Engineer: The target is an MPN domain-containing protein from Bacteroidales: MQIRSSQDIAKVMAVAFEDCMEHHEEVSVLFLNRQNRVLGISTISKGGMNEATVDIRIILQTALKVHSAGIALSHNHPAGTALPSSQDIELTRKIKMGCQAIGIDLLDHLIITSDSYSSFADEGLL

The starting binder is a nanobody: QVQLVESGGGSVQAGGSLRLSCAASGQTSSIKIFGWFRQAPGKEREGVAALLADSGRAYYADSVKGRFTVSLDNAKNTVYLQMNSLKPEDTALYYCAADVEGDVMSLEPEAYDYWGQGTQVTVSA

Where do they meet?

Analyst: The binder's CDR3 loop runs along the target's Leu39 to Ser42 strand and reaches its helix at Thr62 and Lys65, while CDR2 touches target Ala16. Numbering is sequential along each chain, not by antibody convention. All structures and binding outcomes here are computed predictions, not measurements.

Engineer: Binder Val104 rests against target Phe31, Gly40 and Thr62, and Glu108 against target Leu39. Could you check whether Val104 to Gln with Glu108 to Ile gives the target a stronger partner?

Analyst: No, a far weaker one is predicted, with no reliable placement. A polar glutamine may suit valine's greasy niche poorly, though either change could be responsible.

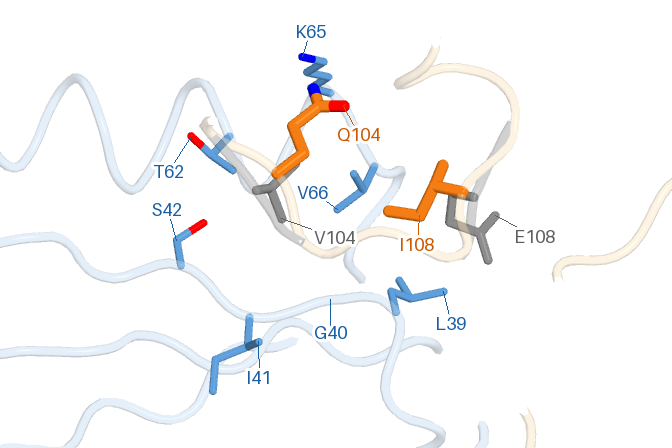
Val104 to Gln and Glu108 to Ile, with old side chains gray, new ones orange, and target residues including Leu39 and Thr62 blue. Only one of the repeated predictions is pictured each time, with dashes for its possible hydrogen bonds; some don't hold up in repeat predictions, and the text doesn't count them.

Engineer: Binder Arg57 touches target Ala16, Glu110 hydrogen-bonds to target His67, and Ala111 grazes target Lys65. Suppose we introduce Arg57 to Ile, Glu110 to Tyr and Ala111 to Tyr. What happens?

Analyst: Predicted binding weakens sharply. No dependable arrangement emerges, so contacts cannot explain why.

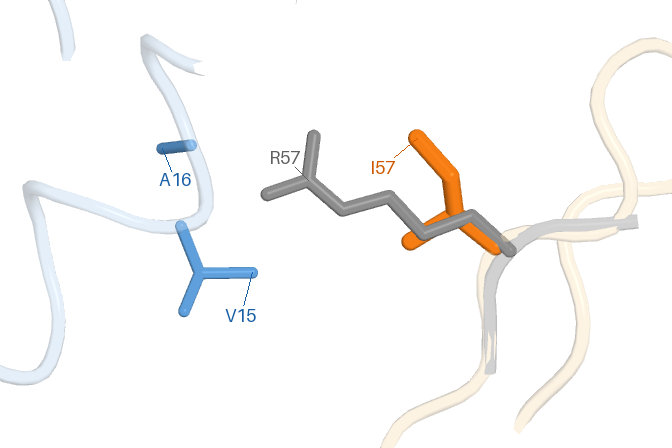
Arg57 to Ile near target Val15 and Ala16.

Engineer: Binder Ser106 hydrogen-bonds to the backbone of target Leu39, the residue Glu108 touches. Does Ser106 to Gly with Glu108 to Gln undermine the incumbent, our best design so far?

Analyst: Yes, severely, and the modelled placement becomes uncertain. Glycine lacks serine's hydroxyl and might loosen the loop, but its effect is not isolated.

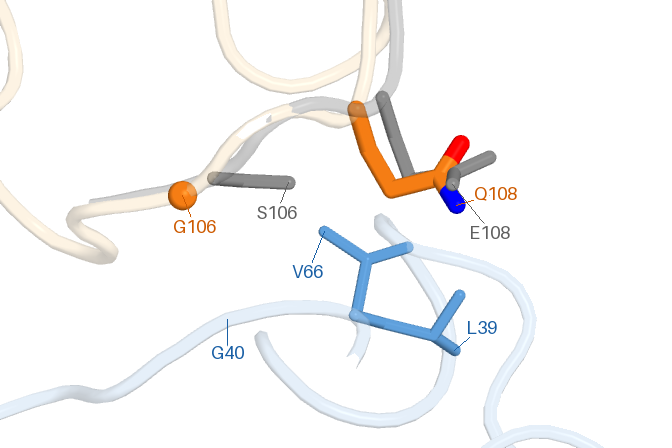
Ser106 to Gly and Glu108 to Gln near target Leu39, Gly40 and Val66.

Engineer: Binder Asp103 has a salt bridge to target Lys65 and a backbone hydrogen bond to target Ser42. Met105 pairs backbones with target Ile41, and Glu110 contacts target His67. Do Asp103 to Thr, Met105 to Tyr and Glu110 to Asp make a stronger partner?

Analyst: No, a much weaker one is expected, without a clear binding position. Lost charge, added bulk or shorter reach could each contribute.

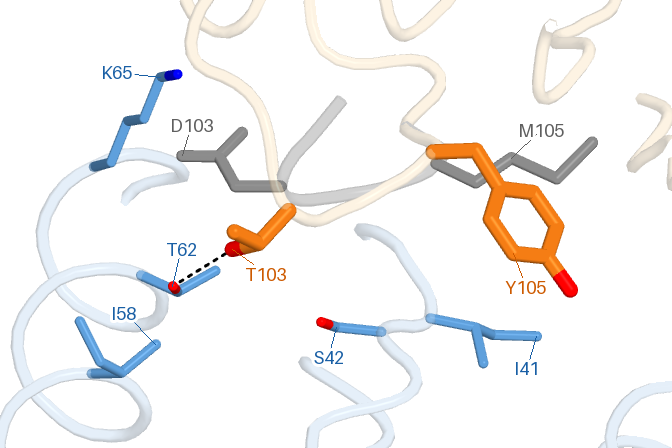
Asp103 to Thr and Met105 to Tyr near target Ile41, Ser42 and Lys65.

Engineer: What would Asp103 to Lys with Leu107 to Ser do? The aspartate pairs with target Lys65, and the leucine only brushes target Leu39.

Analyst: Computed binding drops steeply, leaving no trustworthy arrangement. Repulsion between the lysines is one plausible cause.

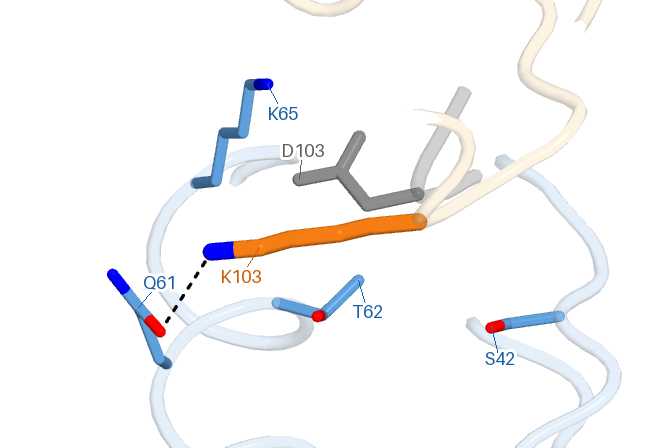
Asp103 to Lys near target Ser42 and Lys65.

Engineer: Do Asp103 to Leu, Val104 to Ser and Glu108 to Leu undermine the incumbent? The originals meet target Lys65, Phe31 and Leu39, respectively.

Analyst: Yes, badly, in a prediction that cannot place the binder reliably. Giving up a salt bridge and a hydrophobic contact together may be too costly.

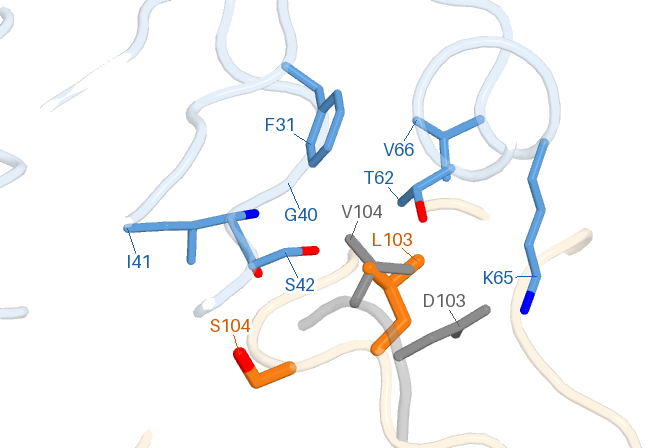
Val104 to Ser and Asp103 to Leu near target Phe31, Ser42 and Lys65.

Engineer: Binder Arg57 lies against target Ala16, and Asp103 engages target Ser42 and Lys65. Does Arg57 to Pro with Asp103 to Ala yield a stronger partner?

Analyst: No, a far weaker one as modelled, with its position unresolved. Proline could distort CDR2, and alanine cannot form a salt bridge.

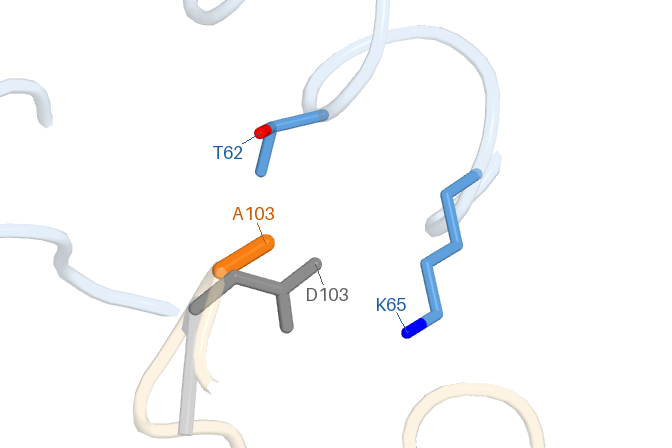
Asp103 to Ala near target Thr62 and Lys65.

Engineer: Binder Glu101 and Asp103 both pair with target Lys65, while Arg57 meets target Ala16. What happens with Arg57 to Trp, Glu101 to Asp and Asp103 to Asn?

Analyst: Binding is expected to weaken greatly, and no convincing complex forms. Shortening one acid and neutralizing the other may hurt, as may tryptophan's bulk.

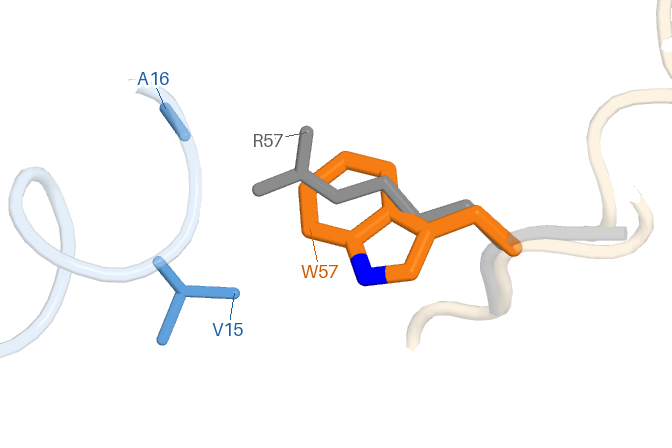
Arg57 to Trp near target Val15 and Ala16.

Engineer: Do Asp103 to Ser, Val104 to Gly and Ser106 to Gly undermine the incumbent? These residues contact target Lys65, Phe31 and Leu39, respectively.

Analyst: Yes, the predicted loss is large and the placement unreliable. Smaller side chains probably sacrifice both contacts and loop stiffness. The starting design remains the incumbent.

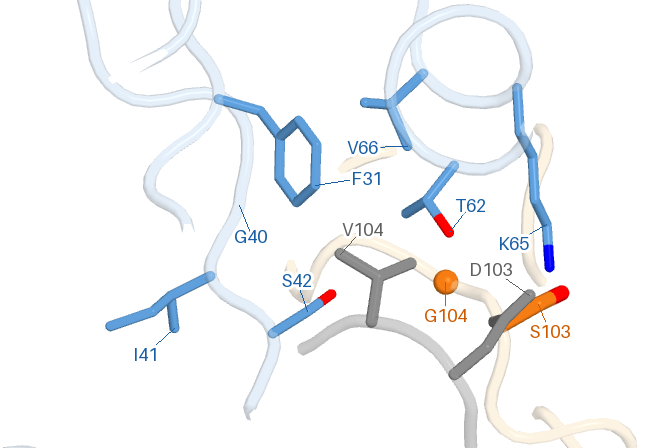
Val104 to Gly and Asp103 to Ser near target Phe31, Thr62 and Lys65.

Engineer: Binder Tyr59 skims target Met1 and Val38, Leu107 target Leu39, and Ala111 target Lys65. Could you check whether Tyr59 to Leu, Leu107 to Trp and Ala111 to Tyr give a stronger partner?

Analyst: No, a weaker one is predicted. Leu59 meets target Val15 and Ile41, Trp107 meets target Met1 and Val38, and Tyr111 lies against target Lys65 and Val66, hydrogen-bonding to the lysine. However, binder Val104 loses target Thr62, suggesting that the new contacts disturb the existing fit.

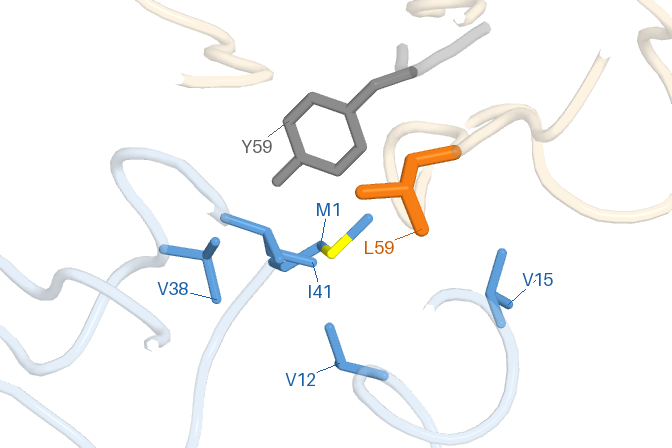
Tyr59 to Leu near target Val15, Val38 and Ile41.

Engineer: Suppose we introduce Tyr59 to Lys and Gly102 to Ile. The tyrosine grazes target Met1 and Val38, and the glycine has no steady partner.

Analyst: Predicted binding improves, making this variant the incumbent. Lys59 has no lasting contact, while Ile102 nestles against target Gln61, Thr62 and Lys65. That target lysine trades its salt bridge with binder Asp103 for bridges with binder Asp99 and Asp113, and Val104 gains target Ser42. Covering the helix plausibly helps, though neither change appears alone.

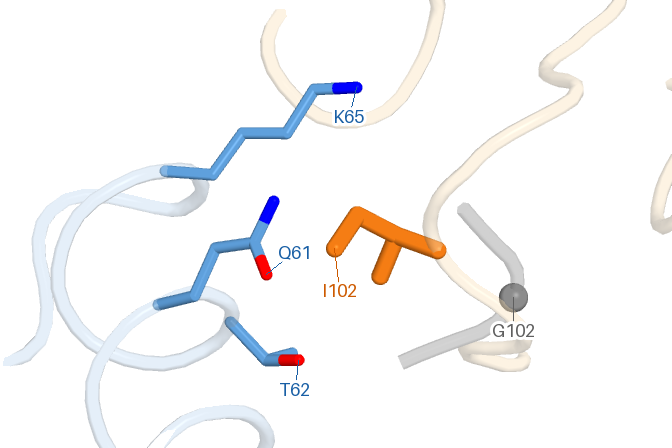
Gly102 to Ile near target Gln61, Thr62 and Lys65.

Engineer: Now binder Lys59 sits free, Glu110 touches target His67, and Ala111 brushes target Lys65 and Val66. Do Lys59 to Tyr, Glu110 to His and Ala111 to Val undermine this incumbent?

Analyst: No, they are predicted to build on it, and all carry forward. Restored Tyr59 rests on target Val38 and Ile41, His110 hydrogen-bonds to target His67 and the Lys65 backbone, and Val111 meets target Val66. Binder Arg57 gains a salt bridge to target Glu26 and hydrogen bonds to target Thr43 and the Ala16 backbone, although Val104 loses target Ser42. Both loops seem better seated, with no single change clearly responsible.

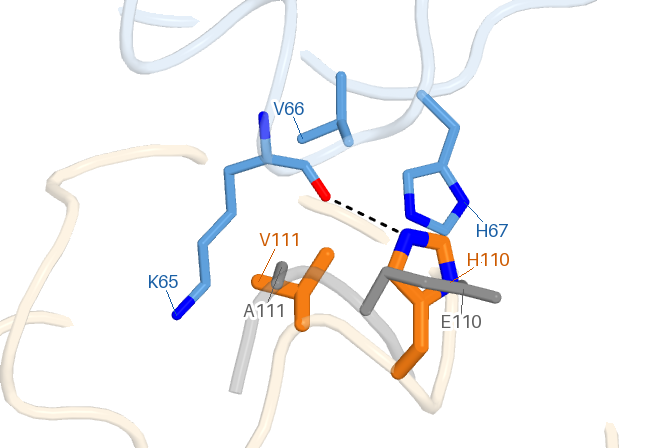
Glu110 to His and Ala111 to Val near target Lys65, Val66 and His67.

Engineer: Binder Tyr59 touches target Val38 and Ile41, and Val104 sits among target Phe31, Gly40, Ile41, Thr62 and Val66. Does Tyr59 to Phe with Val104 to Leu make a stronger partner?

Analyst: No, a far weaker one is computed, with no dependable placement. Leucine may overfill the niche, though losing tyrosine's hydroxyl could also matter.

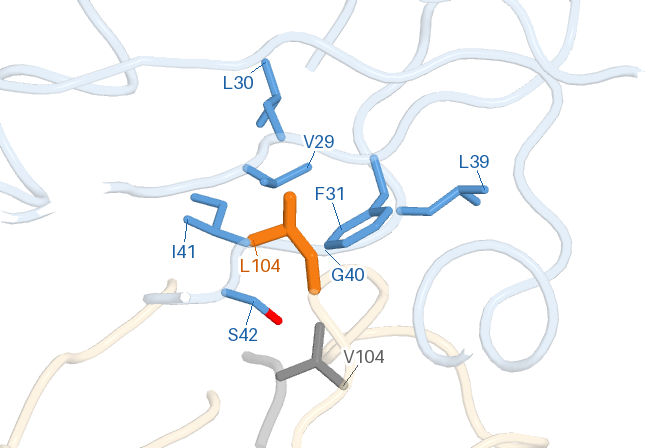
Val104 to Leu near target Phe31, Gly40 and Ile41.

Engineer: Neither Leu52 nor Asp54 in CDR2 contacts the target consistently. What would Leu52 to Ala with Asp54 to Ser do?

Analyst: Modelled binding improves, and this variant becomes the incumbent. Neither new residue makes steady contact, although binder His110 gains target Val66. The contacts offer little explanation; the effect may be indirect.

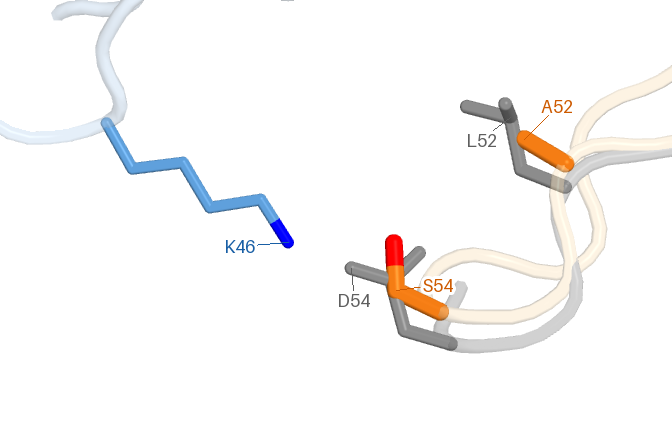
Leu52 to Ala and Asp54 to Ser, shown with target Lys46.

Engineer: Binder Arg57 now forms salt bridges with target Asp19 and Glu26 and hydrogen bonds with target Ala16 and Thr43. Asp103 keeps its backbone bond to target Ser42. Does Arg57 to Leu with Asp103 to Pro undermine the incumbent?

Analyst: Yes, predicted binding weakens. Pro103 retains the backbone bond, but Leu57 only touches target Ala16, and Val104 loses target Ile41. Losing arginine's polar network is a likely cause, though proline may contribute.

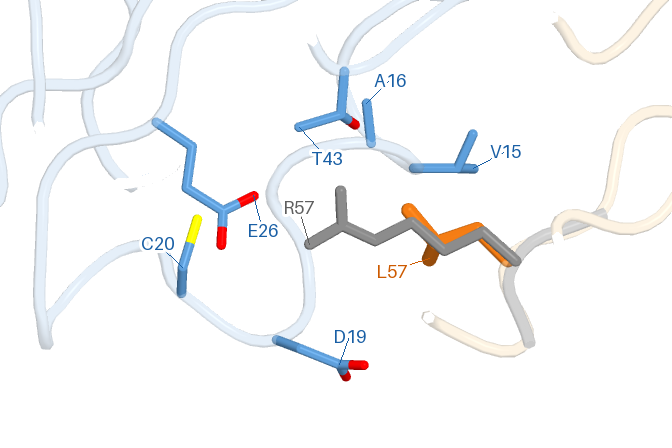
Arg57 to Leu near target Ala16, Asp19, Glu26 and Thr43.

Engineer: Which design comes out best overall?

Analyst: The one carrying Leu52 to Ala, Asp54 to Ser, Gly102 to Ile, Glu110 to His and Ala111 to Val. It has a confidently modelled interface and is predicted to bind far better than the start: QVQLVESGGGSVQAGGSLRLSCAASGQTSSIKIFGWFRQAPGKEREGVAALAASSGRAYYADSVKGRFTVSLDNAKNTVYLQMNSLKPEDTALYYCAADVEIDVMSLEPHVYDYWGQGTQVTVSA

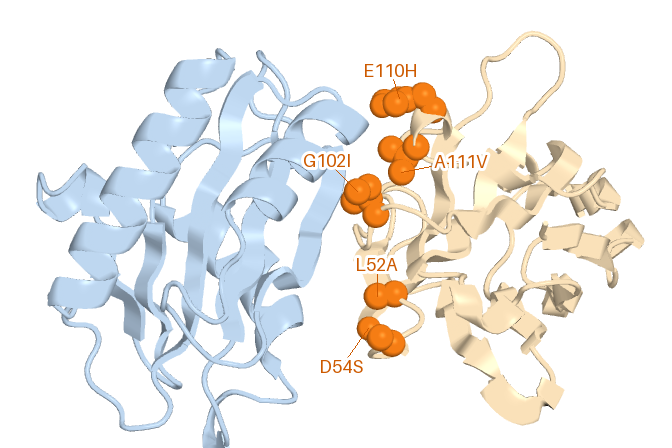
The final complex, with the target pale blue, the binder pale orange, and side chains that differ from the start as orange spheres.

Engineer: So what does this target want from a binder?

Analyst: The predictions favor a CDR3 that hydrogen-bonds along the target strand through binder Asp103, Met105 and Ser106, with a compact valine at 104. Around the target helix, they favor branched hydrophobic residues at binder positions 102 and 111, an acid at 101 for target Lys65, and histidine at 110 for target His67. In CDR2, they favor arginine at 57 facing the target's acids, tyrosine at 59 on target Val38 and Ile41, and small residues at 52 and 54.

They argue against replacing binder Arg57, Asp103, Val104, Ser106 or Glu108, since every variant that does so fares worse. Because the changes always come in groups, each preference remains an inference.